The starting design is a 118-residue nanobody set against excisionase from Lactococcus, or possibly one domain of that protein. All structures and binding effects described here are computed, and none has been measured.

Target sequence: MDINNFPDKLFTKKQLLEKFFPAIHKSTLERYMRDINKNDDFKEIISRPTSQMTLINAKGFFLYLKYKESQLHK

Starting nanobody: EVQLVESGGGLVQPGRSLTLSCAASGFTVSTRMVGWYRQAPGKQRELVAAIPTRGTIYADSVKGRFTISRDNAKNSIYLQMNSLRPEDTALYYCARIYSSGGGLLAVWGQGTQVTVSS

Numbering runs sequentially along each chain and follows no antibody scheme. In the binder's CDR3, Arg96 forms a salt bridge with target Asp41, while Ser99, Gly101 and Gly102 hydrogen-bond to target Glu44, and Leu104 rests against target Lys59, Gly60 and Leu63. From the other loops, binder Met33, Pro52, Arg54 and Ile57 cover target Phe42 and the helical face from Leu63 to Gln71. The framework meets the target's N-terminus. Each round mutates the running best, initially this design.

Q: Do A59Y and S99K reduce binding to the target?

A: Yes, they are predicted to reduce it. Binder Ala59 only grazes the target's N-terminus, whereas Ser99 hydrogen-bonds to the backbone of target Asp41 and Glu44. The variant cannot be placed reliably, and either larger side chain could be responsible.

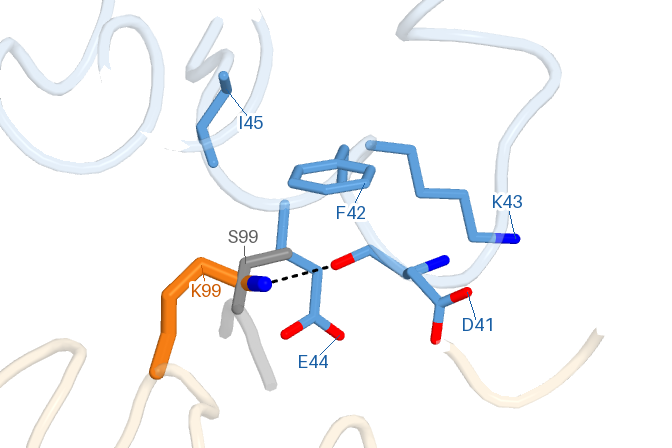
S99K near target Asp41 and Glu44, with the old side chain gray, the new one orange and target residues blue. Here and below, any dashes link polar atoms that lie close in one sampled model; the text counts only contacts that most of the models share.

Q: Compared with the running best, does the S99A and L105F version have improved binding?

A: Yes, predicted binding improves, and both mutations are kept. Binder Ala99 gives up serine's hydrogen bonds and nestles against target Glu44 and Ile45, which may suit a small nonpolar group. Neither residue at binder position 105 makes a lasting contact, although the two contributions cannot be separated.

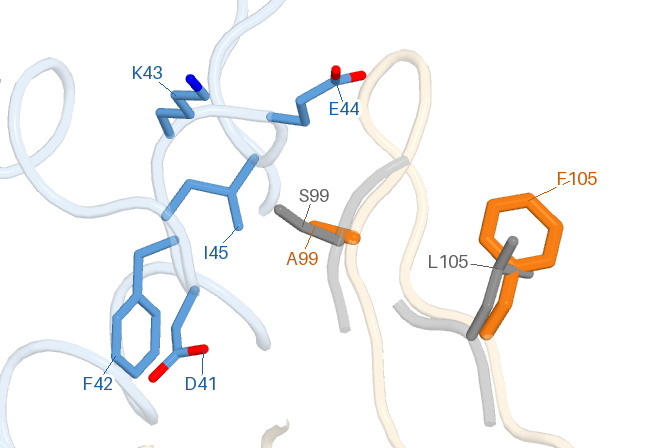
S99A and L105F, shown with target Asp41 through Ile45.

Q: Would the G102N variant be a stronger or a weaker candidate for binding?

A: Much weaker, the prediction suggests. Binder Gly102 uses its backbone to hydrogen-bond with target Asn57 and the backbone of Glu44. Asparagine loses both bonds, and binder Gly101 takes over the backbone pairing. Adding a side chain apparently shifts this closely fitted loop.

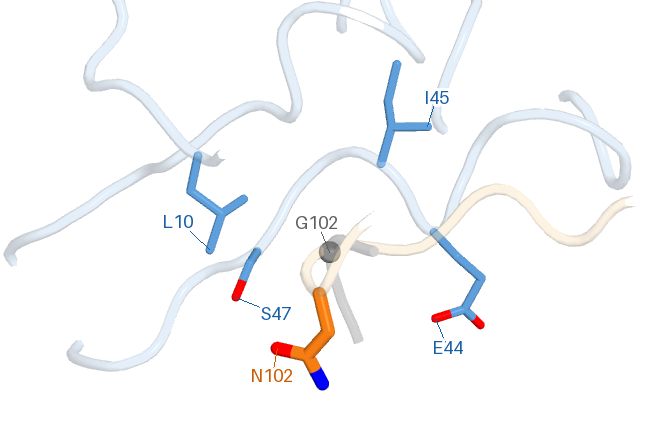
G102N among target Leu10, Glu44, Ile45 and Ser47.

Q: Do R54G and G103R reduce binding to the target?

A: No, they increase it in the model, and both carry forward. Binder Arg103 forms a salt bridge with target Asp8, which glycine hardly reaches. Binder position 54 only brushes target Tyr67 and Gln71 before and after. The new charge pair is a plausible cause, but neither mutation is tested alone.

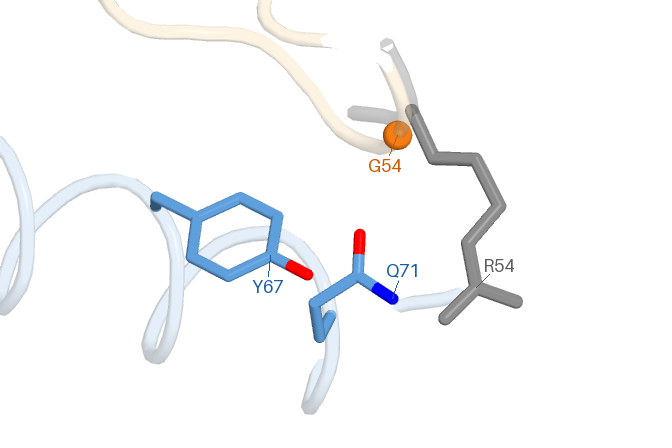
R54G beside target Tyr67 and Gln71.

Q: Against the running best, does the P52F and S100K version bind better?

A: No, computed binding declines. Binder Phe52 lies against target Phe42 and Tyr67 as proline does, and position 100 stays marginal. However, binder Thr53 and Thr56 lose their hydrogen bonds to target Asp41 and Ser70, respectively. Proline's compact, rigid ring may help hold CDR2 in shape.

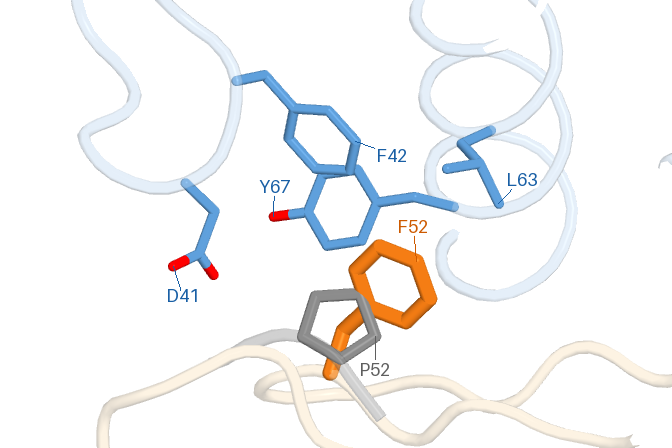
P52F with target Asp41, Phe42, Leu63 and Tyr67.

Q: Would A106Y make a stronger or a weaker candidate?

A: Stronger, by prediction, and it joins the running best. Binder Tyr106 just reaches target Lys59, whereas alanine has no steady partner. Elsewhere, binder Lys63 gains a salt bridge with target Glu69, and binder Leu104 settles against target Asp8 as the Arg103 bridge disappears. The benefit may therefore be indirect.

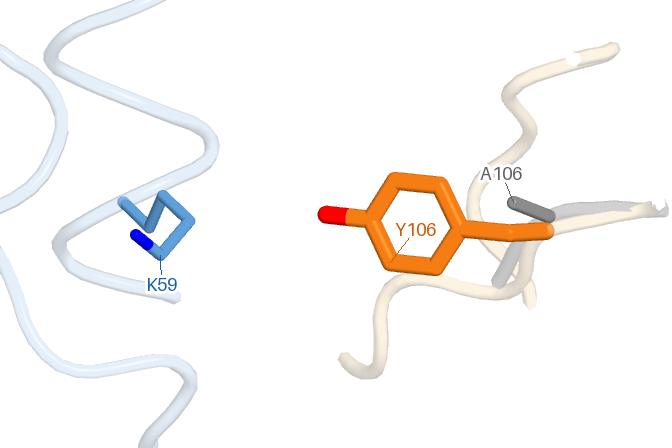
A106Y beside target Lys59.

Q: Do G54T and Y106T reduce binding?

A: Yes, modelled binding falls. Binder position 54 trades a backbone hydrogen bond to target Gln71 for a bond to Tyr67. Binder Thr106 loses the light touch on target Lys59, and binder Leu104 no longer leans on target Asp8. Removing the previously helpful tyrosine probably explains some of the decline.

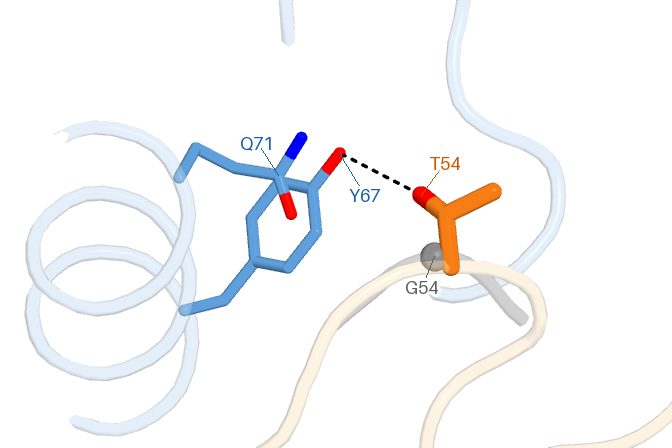
G54T near target Tyr67 and Gln71.

Q: Does the G102K and L104T version improve on the running best?

A: No, predicted binding declines sharply, and no dependable pose emerges. The mutations replace both the binder glycine that pairs with target Glu44 and the leucine that covers target Asp8 and Lys59. Either could be costly.

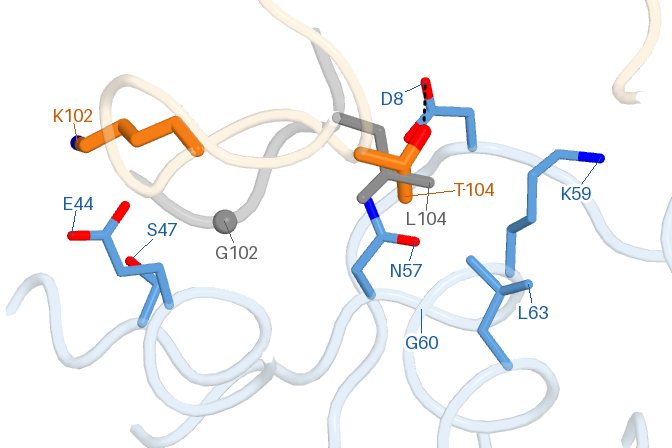
L104T and G102K with target Asp8, Glu44, Asn57 and Lys59.

Q: Would G102K alone give a stronger or a weaker candidate?

A: Far weaker, according to the model, again without a trustworthy pose. Lysine is thus damaging even with binder Leu104 intact. Its long side chain probably cannot fit where the binder backbone approaches target Glu44 and Asn57, despite the nearby negative charge.

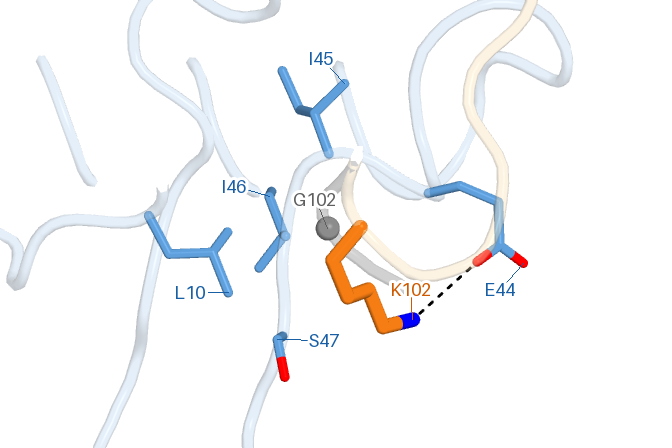
G102K near target Leu10 and Glu44 through Ser47.

Q: Do G102L and Y106K reduce binding to the target?

A: Yes, the predicted reduction is large. Binder Leu102 loses glycine's two backbone bonds and merely skims target Asp8, Leu10 and Asn57, while binder Lys106 scarcely reaches Asp8. Binder Ala99 and Gly101 also lose contacts, suggesting that hydrophobic bulk at 102 disturbs the loop too.

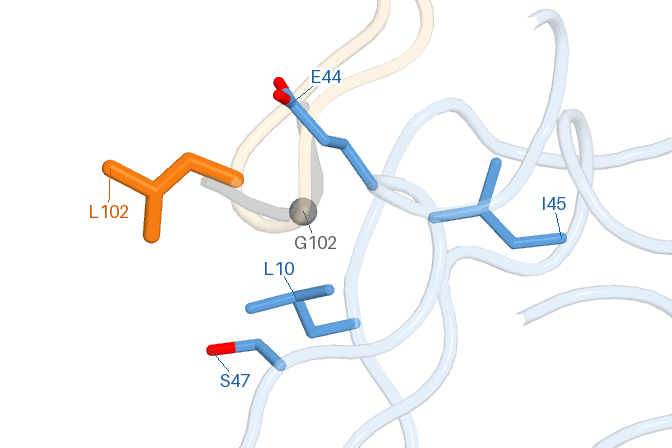
G102L with target Leu10, Glu44, Ile45 and Ser47.

Q: Compared with the running best, does the R103K version have improved binding?

A: No, computed binding is on a par, and arginine stays. With its salt bridge already gone, binder Arg103 only grazes target Asp8, Glu44 and Asn57. Lysine keeps the same charge and the same faint contacts.

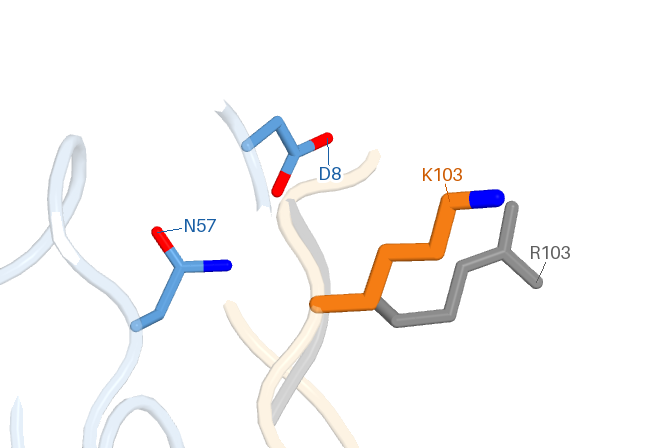
R103K beside target Asp8 and Asn57.

Q: Would the R32G and G102A variant be a stronger or a weaker candidate?

A: Weaker, the model suggests. Binder Ala102 keeps both backbone bonds and adds packing against target Leu10, Ile45 and Ser47, but binder Gly101 and Leu104 lose their bonds to target Glu44 and Asp8. Even a methyl group may strain the loop. Binder position 32 remains peripheral, though R32G could contribute.

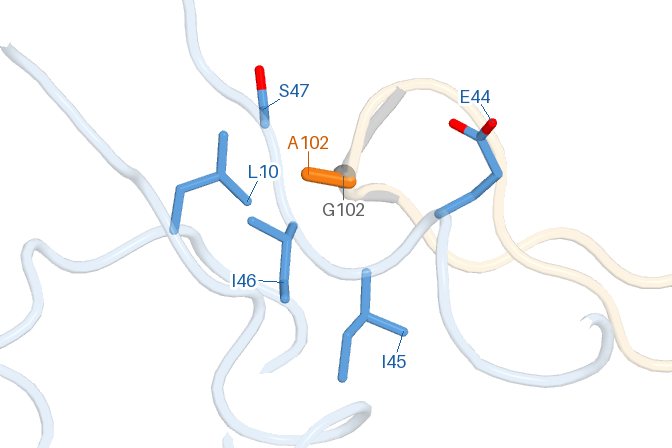
G102A among target Leu10, Glu44, Ile45 and Ser47.

Q: Does I57W reduce binding to the target?

A: Yes, it greatly reduces predicted binding. Binder Ile57 fits against Leu63, Lys66 and Tyr67 on the target helix, and the tryptophan variant has no reliable placement. Both side chains are hydrophobic, so size or shape is the likely problem.

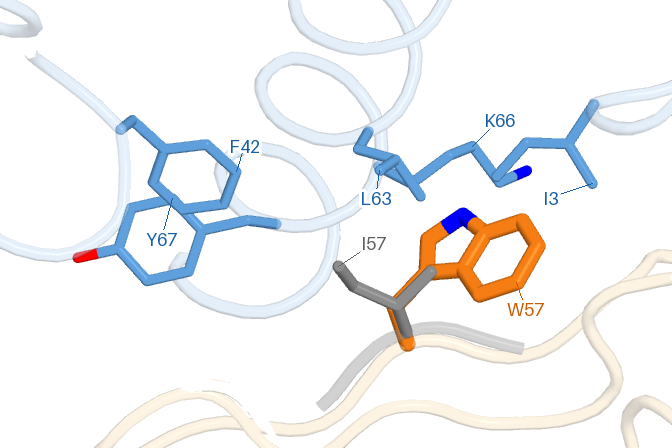
I57W laid onto the earlier design's pose, near target Leu63, Lys66 and Tyr67.

Q: Does the P52D and L104K version bind better than the running best?

A: No, modelled binding drops steeply, and the pose is uncertain. Binder Pro52 normally meets the rings of target Phe42 and Tyr67, and binder Leu104 lies along target Asp8 and Lys59. Charges are probably hard to accommodate at these packing sites, though their separate effects are unknown.

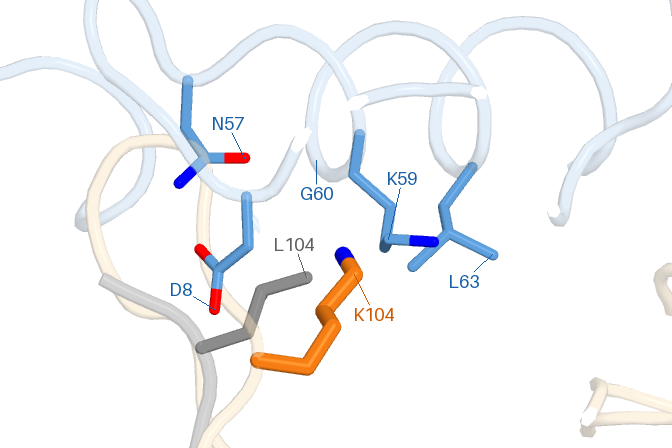
L104K laid onto the earlier design's pose, near target Asp8, Lys59 and Leu63.

Q: Would I57L with L104F make a stronger or a weaker candidate?

A: Weaker, as computed. Binder Leu57 keeps isoleucine's partners, and Phe104 adds target Asn57, Gly60 and Leu63. Yet binder Met33, Thr56 and Lys63 lose their contacts with target Phe42, Ser70 and Glu69, respectively. Extra local packing seems to come at the expense of the wider fit.

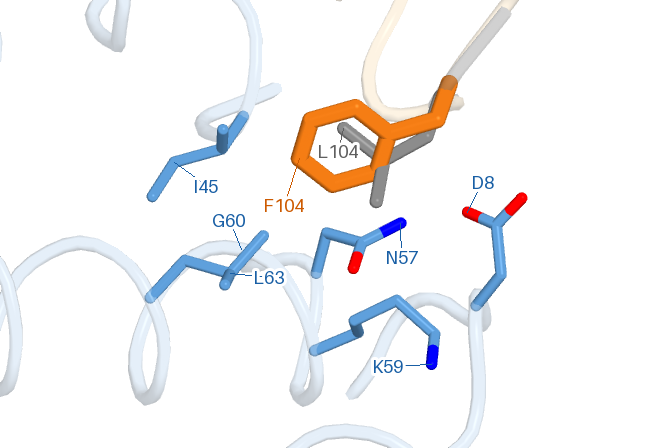
L104F with target Asp8, Asn57, Lys59, Gly60 and Leu63.

Q: Does P52Y reduce binding?

A: Yes, by a wide margin in the prediction. Binder Tyr52 still meets target Phe42 and Tyr67 and adds a hydrogen bond to the backbone of target Leu63. However, binder Thr53 loses its backbone bond to target Asp41. This single mutation supports the inference that proline's size or rigidity matters.

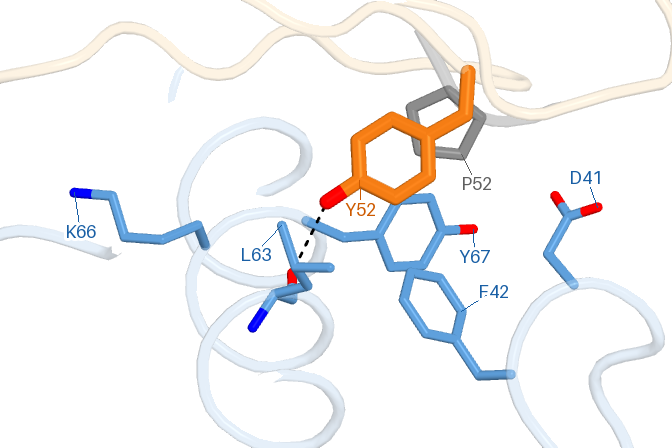
P52Y among target Asp41, Phe42, Leu63 and Tyr67.

Q: Relative to the running best, is binding improved in the P52E and T53D version?

A: No, it is predicted to be far poorer. Binder Glu52 hydrogen-bonds to target Tyr67 but puts a negative charge beside target Asp41. Binder Asp53 abandons threonine's bonds to Asp41 for a backbone bond to target Gln71. Repulsion from the acidic Asp41 is a likely contributor.

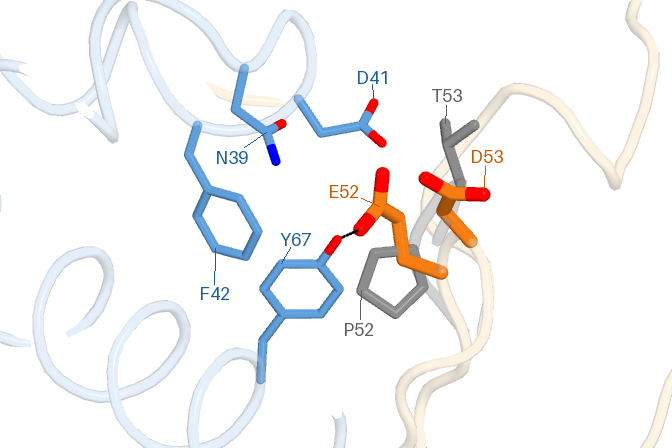
P52E and T53D near target Asn39, Asp41, Phe42 and Tyr67.

Q: Would the P52K and L104G variant be a stronger or a weaker candidate?

A: Much weaker, the calculation indicates, with no credible pose. Lysine could in principle complement target Asp41, but the binder gives up both proline's ring and leucine's side chain. Losing two packing residues may outweigh any attraction.

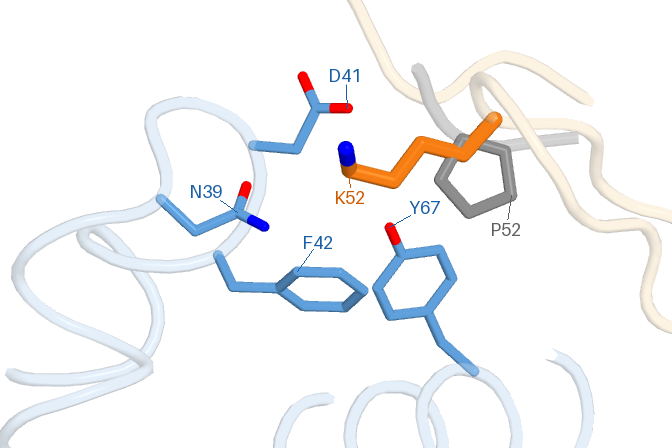
P52K with target Asn39, Asp41, Phe42 and Tyr67.

Q: Do Y58D and A99R reduce binding to the target?

A: Yes, expected binding falls heavily, and the placement is unresolved. Arginine may crowd the spot where binder Ala99 meets target Glu44 and Ile45. Binder Tyr58 hardly contacts target Lys66, but replacing it could affect the nanobody's own structure, so the cause remains open.

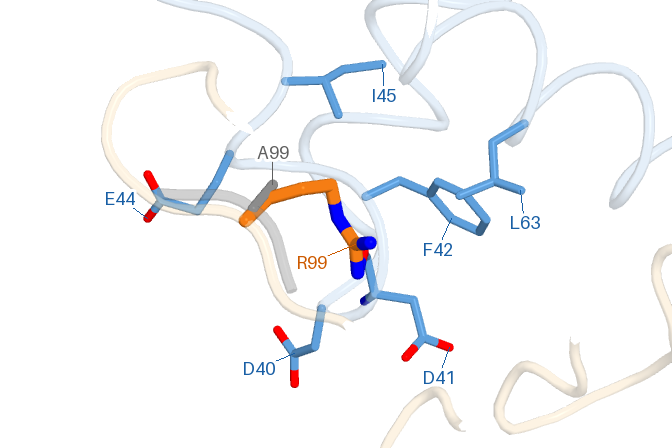
A99R near target Asp41, Phe42, Glu44 and Ile45.

The best design overall comes from the sixth round and carries R54G, S99A, G103R, L105F and A106Y. It is predicted to bind far better than the start, with a confidently modelled interface.

Final nanobody: EVQLVESGGGLVQPGRSLTLSCAASGFTVSTRMVGWYRQAPGKQRELVAAIPTGGTIYADSVKGRFTISRDNAKNSIYLQMNSLRPEDTALYYCARIYASGGRLFYVWGQGTQVTVSS

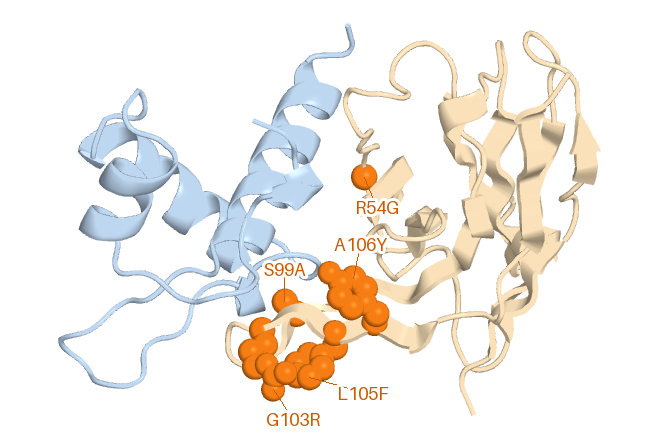
The final complex, with the target pale blue, the binder pale orange and side chains that differ from the start as orange spheres.

The predictions favor a binder whose CDR3 backbone lies close against target Glu44 and Asn57. That calls for glycine at binder position 102, where every variant with a replacement fares worse, and apparently a small residue such as alanine at 99. Leucine remains the preferred choice at 104, beside target Asp8 and Lys59, although its replacements all come with other mutations. Tyrosine helps at binder position 106, and arginine and lysine serve about equally at 103.

In CDR2, the predictions favor compact nonpolar residues: Pro52 against target Phe42 and Tyr67, and Ile57 against target Leu63, Lys66 and Tyr67. Around them, binder Thr53, Gly54 and Thr56 supply hydrogen bonds to target Asp41, Gln71 and Ser70. The modelled results argue against large aromatic rings at binder positions 52 and 57 and, less directly, against charges at 52, 99 or 104 and acidic residues beside target Asp41. They also caution against adding bulk for a new local contact when it costs the loops their existing hydrogen bonds.